The target is a transcriptional repressor.

Target sequence: MEEKSEICILEKKGVKPTANRILVLRALLAAARPVSLPELEEVLERMDKSSIFRVLGLFLEHRVVHTIDDGSGALKYELCDGETACSVDDMHIHFHCEACRRTYCFKTLHIPSIVLPEGFVMQSVNYVVKGLCPDCASKRMDE

Starting binder: QPFSYDEGNLEFGYLIAMRMYRMSMRMYRRYKALGGKYKESARNALKNAKWLLDLAKEFKALQ

Co-folded model of the target and the binder:
Amino acid sequence: MEEKSEICILEKKGVKPTANRILVLRALLAAARPVSLPELEEVLERMDKSSIFRVLGLFLEHRVVHTIDDGSGALKYELCDGETACSVDDMHIHFHCEACRRTYCFKTLHIPSIVLPEGFVMQSVNYVVKGLCPDCASKRMDE
Amino acid sequence: QPFSYDEGNLEFGYLIAMRMYRMSMRMYRRYKALGGKYKESARNALKNAKWLLDLAKEFKALQ
Repeated sequence: MEEKSEICILEKKGVKPTANRILVLRALLAAARPVSLPELEEVLERMDKSSIFRVLGLFLEHRVVHTIDDGSGALKYELCDGETACSVDDMHIHFHCEACRRTYCFKTLHIPSIVLPEGFVMQSVNYVVKGLCPDCASKRMDE
Repeated sequence: QPFSYDEGNLEFGYLIAMRMYRMSMRMYRRYKALGGKYKESARNALKNAKWLLDLAKEFKALQ
């Protein structure tokens, strides 16, 4: 965590910092990618699933996180990049590895501009690329 | 467990659990309709939905 503490991030989103909330935020920051509730359970050994879920619910309401449907059926959570990270301009391309089932966010890539026919209003777009991540691609030693 | 909940968490937990349950059921229905390679995705979504419904019932019973 560079200059900002978990406390500052939560306060900017209108969430009072508590021990549980800081622990969940820290785990999300350390993952630096969308993660599922089971994945959070694995790293948050001292929190039960219900407690983690409740913090995630609060984070959803305050736009600390948003959910990703990457096609796996698992609901994944990812930190919002800013106070309005759910706008079309702030949406990023996600990559789902079909081997290890991890999902990555390419924050330096952006959704291409789309010109809709007259009268259509874009509210959101979901851009998910599927393939093999570098680790899984390198394990494919065939040709 | 070792971490405390803030006041009102049970009612808030119920509302969020029901919202996430409905989302998981929509995912389930979509992947079930697609079929084929999405069979595992449908199974995962249904498993999550059942867990969320049980959790919502638990929050409701504790109020």

All structures and binding changes described here are computed predictions, not laboratory measurements.

## A loop tyrosine and a helix leucine

What happens when the binder takes p.Tyr38Glu and p.Leu52Ile together? Its loop residue Tyr38 grazes target Gly71 and Lys130, while Leu52, in helix 2, rests against target Phe53.

The variant ranks about the same, so the starting design remains the baseline. Glu38 forms a salt bridge with target Lys130, Ile52 keeps the Phe53 contact, and binder Ala45 meets target Gly73. Isoleucine seems an adequate hydrophobic substitute.

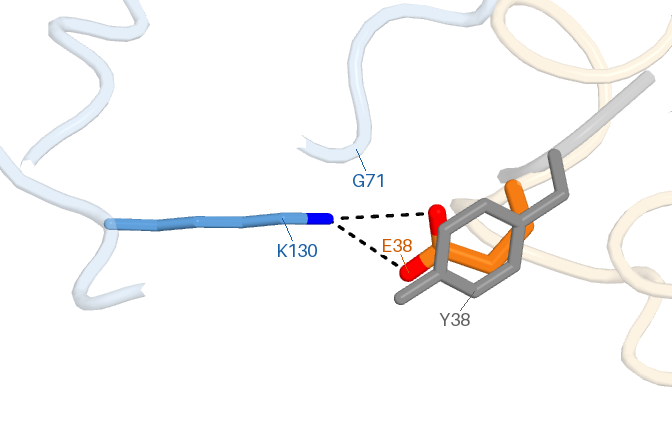
Binder p.Tyr38Glu near target Gly71 and Lys130, with the old side chain gray, the new one orange and target residues blue. Each close-up shows one of several predicted models, with close polar atoms joined by dashes; some don't hold up in repeat predictions, and the text doesn't count them.

## Serine at position 52

How does p.Leu52Ser fare, putting a small polar side chain where leucine meets target Phe53?

It is predicted to bind more weakly and is dropped. Its position on the target is uncertain, but since isoleucine was tolerated, the likely cost is lost hydrophobic bulk beside the aromatic ring.

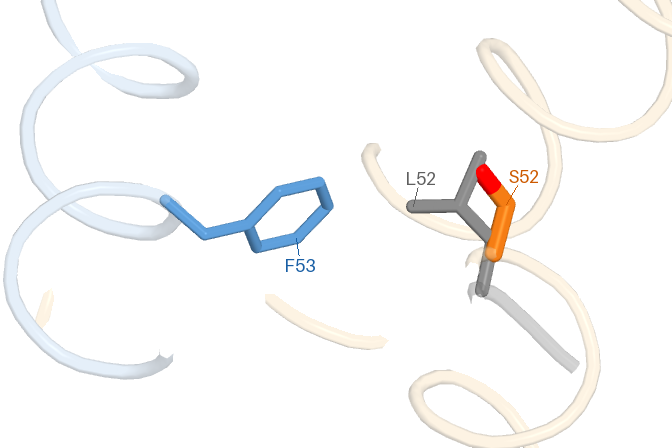
Binder p.Leu52Ser beside target Phe53.

## Aspartate at position 17

Binder Ala17, in helix 1, also lies against target Phe53. What does p.Ala17Asp do?

The predicted effect is negative, and alanine stays. No reliable arrangement emerges, though burying a charge against a nonpolar ring would plausibly be costly.

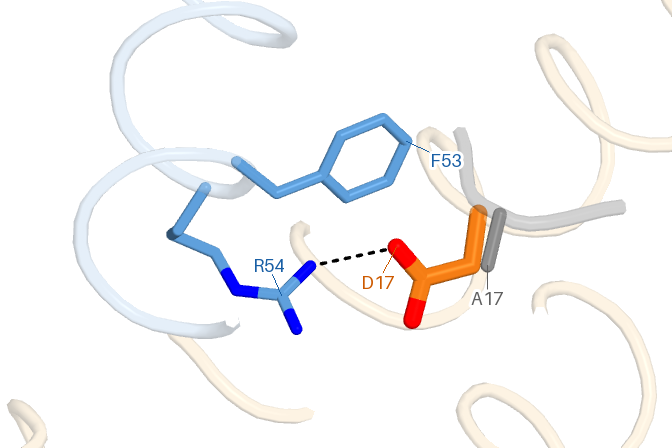
Binder p.Ala17Asp with target Phe53 and Arg54.

## The N-terminal loop

Neither Tyr5 nor Asn9 in the binder's opening loop holds a steady target contact. Do p.Tyr5Asn and p.Asn9Asp matter?

Predicted binding is essentially unchanged, and the baseline stands. The variant cannot be placed with confidence, but there may have been little contact to lose.

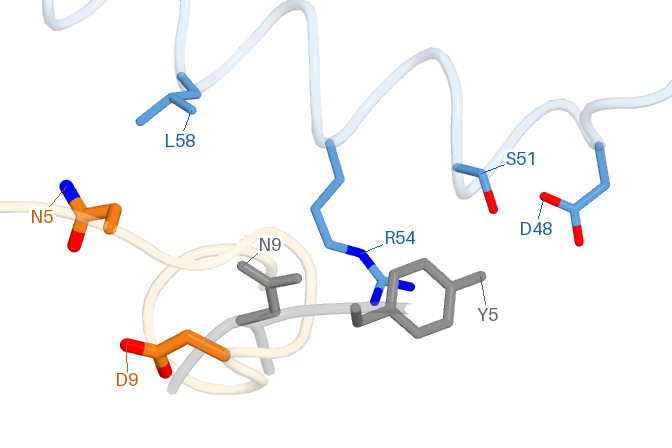
Binder p.Tyr5Asn and p.Asn9Asp, overlaid on the baseline pose, with target Asp48, Ser51, Arg54 and Leu58.

## Two asparagines

What about p.Asn9Thr in that loop with p.Asn48Arg in helix 2? Neither asparagine consistently touches the target.

The pair is expected to reduce affinity and is set aside. Without a dependable model of the complex, contacts cannot explain why, and neither replacement can be singled out.

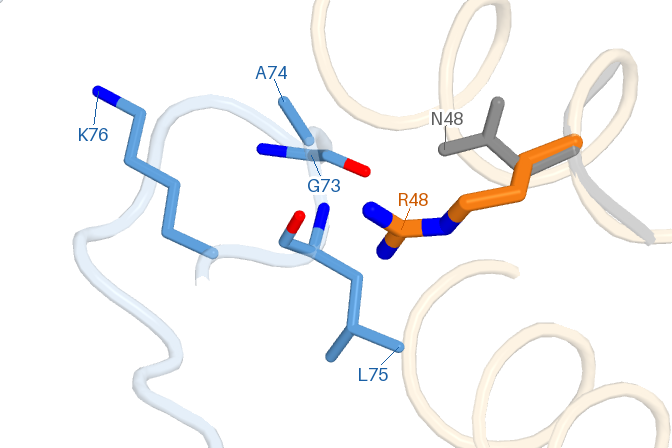
Binder p.Asn48Arg, overlaid on the baseline pose, with target Gly73, Ala74, Leu75 and Lys76.

## Methionine at position 16

In helix 1, binder Ile16 sits against target Phe53, Gly57 and Glu61. How does p.Ile16Met compare?

It is a better predicted binder and becomes the baseline. Met16 touches the same residues, while binder Tyr31 gains target Gly73 and binder Met20 loses target Tyr77. A flexible, unbranched chain may settle more easily in this setting, though the contacts offer no clear explanation.

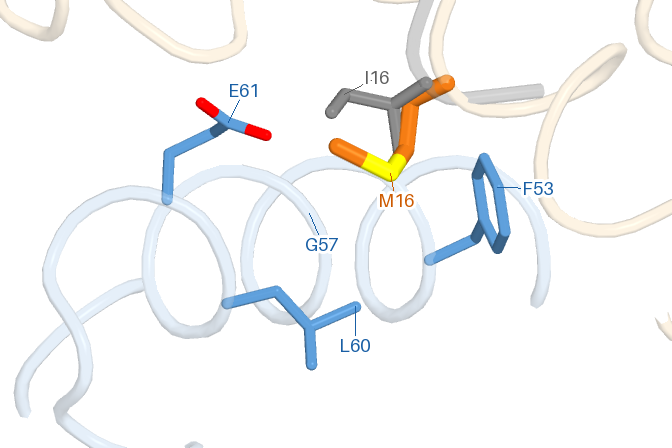
Binder p.Ile16Met with target Phe53, Gly57, Leu60 and Glu61.

## Glutamine at position 10

Binder Leu10, in helix 1, only brushes target Arg54. What follows from p.Leu10Gln?

The design ranks worse, so leucine remains. Gln10 hydrogen-bonds to Arg54, and binder Leu55 and Phe59 reach target Ser50, but binder Trp51 loses target Phe53. That aromatic packing may be worth more than the added contacts.

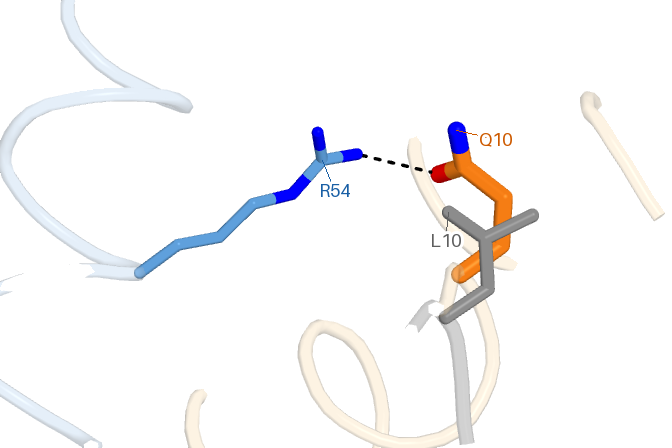
Binder p.Leu10Gln beside target Arg54.

## Glutamine at position 24

What does p.Ser24Gln do at a helix 1 position with no lasting target contact?

This variant is predicted to bind more tightly and is carried forward. Gln24 hydrogen-bonds to the backbone of target Gly73 and Leu75 and leans on Leu75, probably spanning a gap too wide for serine. Elsewhere, binder Met27 and Trp51 gain packing, while binder Tyr31 and Ser41 lose some.

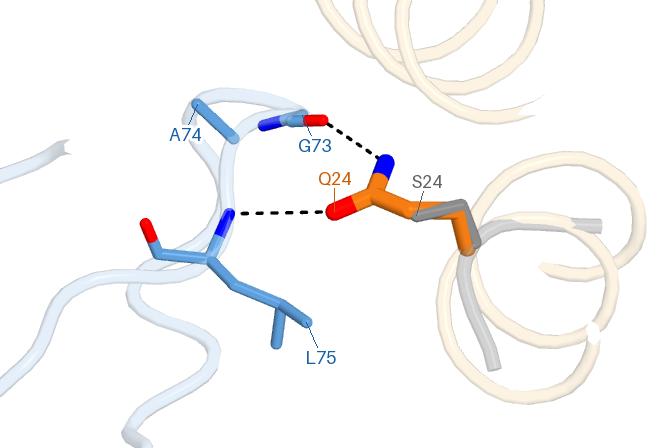
Binder p.Ser24Gln with target Gly73, Ala74 and Leu75.

## Both ends of the chain

How do p.Tyr5Ile and p.Leu62Gln fare together? In the baseline, loop residue Tyr5 skims target Leu58, and Leu62 in helix 2 has no regular partner on the target.

The pair ranks better, and both join the baseline. Ile5 nestles against Leu58, while Gln62 stays out of the interface. The hydrophobic contact is a plausible cause, but this trial does not separate the two replacements.

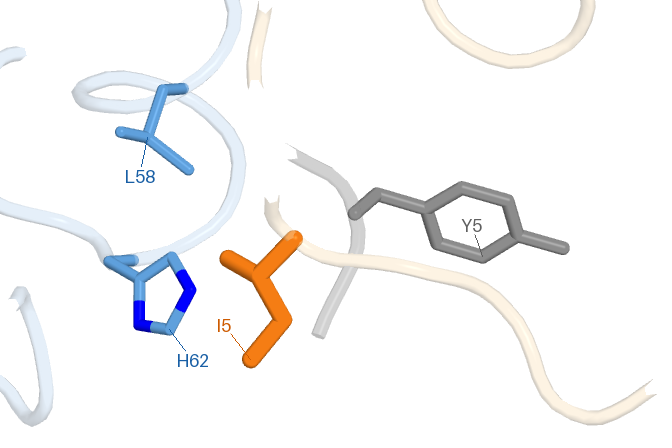
Binder p.Tyr5Ile with target Leu58 and His62.

## Positions 8 and 23

The binder's loop residue Gly8 makes no stable target contact, and Met23 in helix 1 touches target Leu75. What comes of p.Gly8Asn with p.Met23Ile?

Together they are expected to enhance affinity, and both are kept. Asn8 hydrogen-bonds to target Arg54, and Ile23 retains Leu75. Binder Arg19 picks up a salt bridge to target Glu61, while binder Met27 loses target Ala74. The added polar contacts may help, although neither replacement is tested alone.

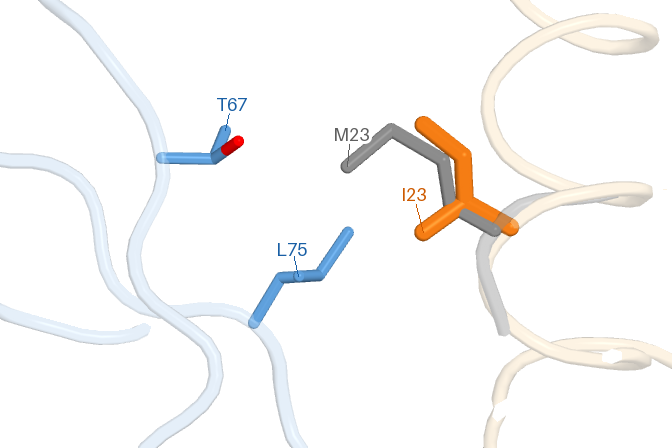
Binder p.Met23Ile with target Thr67 and Leu75.

## Larger side chains in helix 1

What is the effect of p.Gly13Met plus p.Leu15Tyr? Gly13 scarcely reaches target Phe53, and Leu15 has no persistent contact.

The ranking hardly moves, and neither is adopted. Met13 meets target Arg54, Tyr15 finds no partner, and binder Met16 trades target Phe53 for Leu60. Binder Ile5 and Asn8 lose their hold on target Leu58 and Arg54, so gains and losses may cancel.

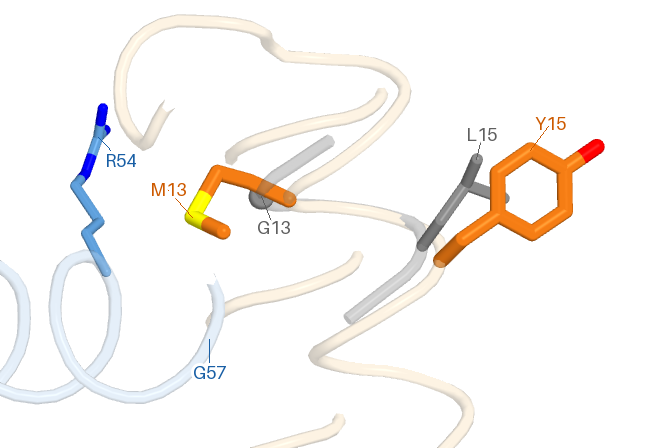
Binder p.Gly13Met and p.Leu15Tyr with target Arg54 and Gly57.

## Moving a negative charge

The binder's loop residue Glu7 forms a salt bridge with target Arg21 and lies against target Arg54, Val55 and Leu58. Its Ser41, in helix 2, hydrogen-bonds to the backbone of target Gly71. What do p.Glu7Leu and p.Ser41Glu do?

The result is a far poorer predicted binder and is discarded. Leu7 has no steady contact, while binder Glu41 touches target Ser72 and pairs with target Arg101. The binder shifts, bringing its Trp51 to target Pro38 and Glu41 and detaching its Ile5 and Asn8. Losing the loop's anchor could be responsible, as could the pull of the new salt bridge.

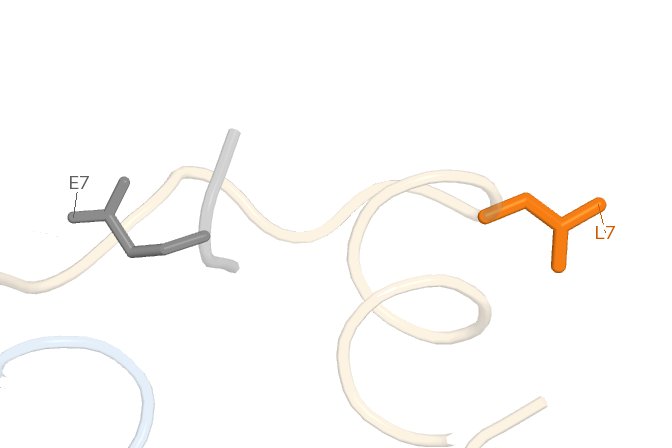
Binder p.Glu7Leu, with the old binder overlaid on the new pose and no target residue close enough to draw.

## Methionine at position 55

Binder Leu55, in helix 2, presses on target Phe53. Does p.Leu55Met make a difference?

Predicted affinity stays about level, so leucine is retained. Met55 contacts target Ser50 instead, perhaps exchanging one packing interaction for a comparable one.

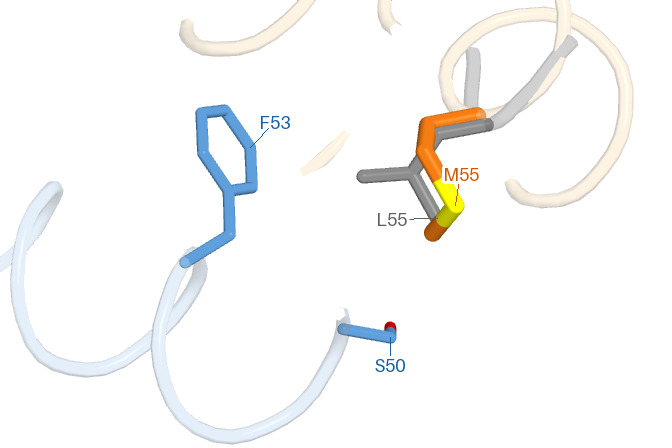
Binder p.Leu55Met with target Ser50 and Phe53.

## Lysine at position 2

How does p.Pro2Lys play out in the opening loop, where proline has no settled target contact?

The predicted effect is neutral, and the baseline holds. Lys2 finds no partner either, which probably explains the indifference.

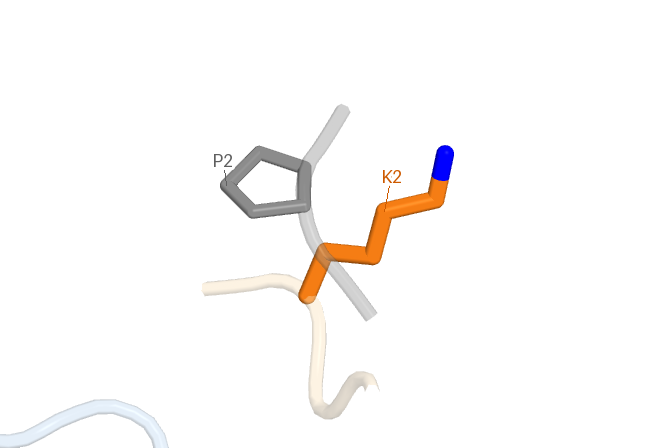
Binder p.Pro2Lys, with the old binder overlaid on the new pose and no target residue near enough to show.

## Moving an aromatic ring

What happens with p.Phe12Leu and p.Leu55Tyr? Phe12 in helix 1 covers target Gly57, Leu58 and Glu61, while Leu55 in helix 2 meets target Phe53.

The variant is predicted to bind much more weakly, and neither replacement is kept. Its placement is unresolved. Leucine may cover the target helix less fully, or tyrosine may crowd a site that accepts leucine and methionine, but the effects cannot be separated.

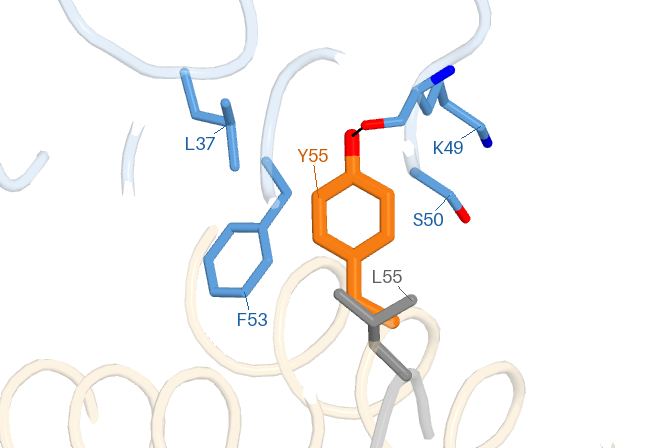
Binder p.Leu55Tyr with target Leu37, Lys49, Ser50 and Phe53.

## Isoleucine at position 16

Binder Met16 now rests on target Phe53 and Gly57. What does restoring the original residue with p.Met16Ile do?

It ranks about level with the baseline, so methionine stays. Ile16 keeps both contacts and adds target Glu61, which binder Ile5 loses. Methionine's earlier advantage apparently depends on the surrounding sequence.

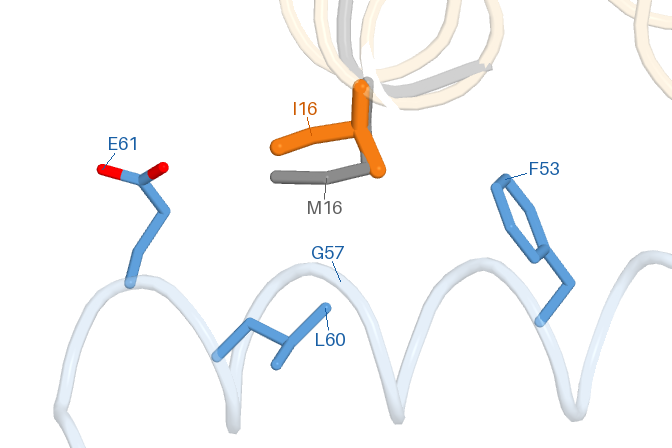
Binder p.Met16Ile with target Phe53, Gly57, Leu60 and Glu61.

## What the target wants

The best design carries p.Tyr5Ile, p.Gly8Asn, p.Ile16Met, p.Met23Ile, p.Ser24Gln and p.Leu62Gln. It ranks far better than the start, and its interface is predicted with confidence.

Final binder: QPFSIDENNLEFGYLMAMRMYRIQMRMYRRYKALGGKYKESARNALKNAKWLLDLAKEFKAQQ

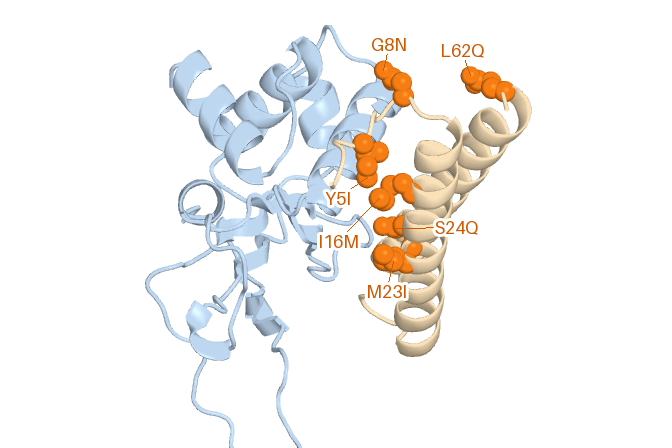
The final complex, with the target pale blue, the binder pale orange and side chains that differ from the start as orange spheres.

The predictions favor a hydrophobic surround for target Phe53, built from binder Met16, Ala17, Met20, Trp51, Leu52 and Leu55. Similar nonpolar residues are tolerated at positions 16, 52 and 55. Nearby, binder Ile5 and Phe12 cover target Leu58, while binder Ile23 and Met27 meet target Leu75.

Around this core, they favor polar groups that reach specific partners. The clearest case is binder Gln24, bonding to the backbone of target Gly73 and Leu75, in a loop also held by binder Tyr31, Ser41, Asn44 and Asn48. Binder Glu7, Asn8 and Arg19 pair with target Arg21, Arg54 and Glu61, respectively.

On the binder, the predictions argue against aspartate at 17, serine at 52, glutamine at 10, and Thr9 combined with Arg48. They most strongly disfavor Leu7 with Glu41 and Leu12 with Tyr55, pairs that each replace two established interface residues at once.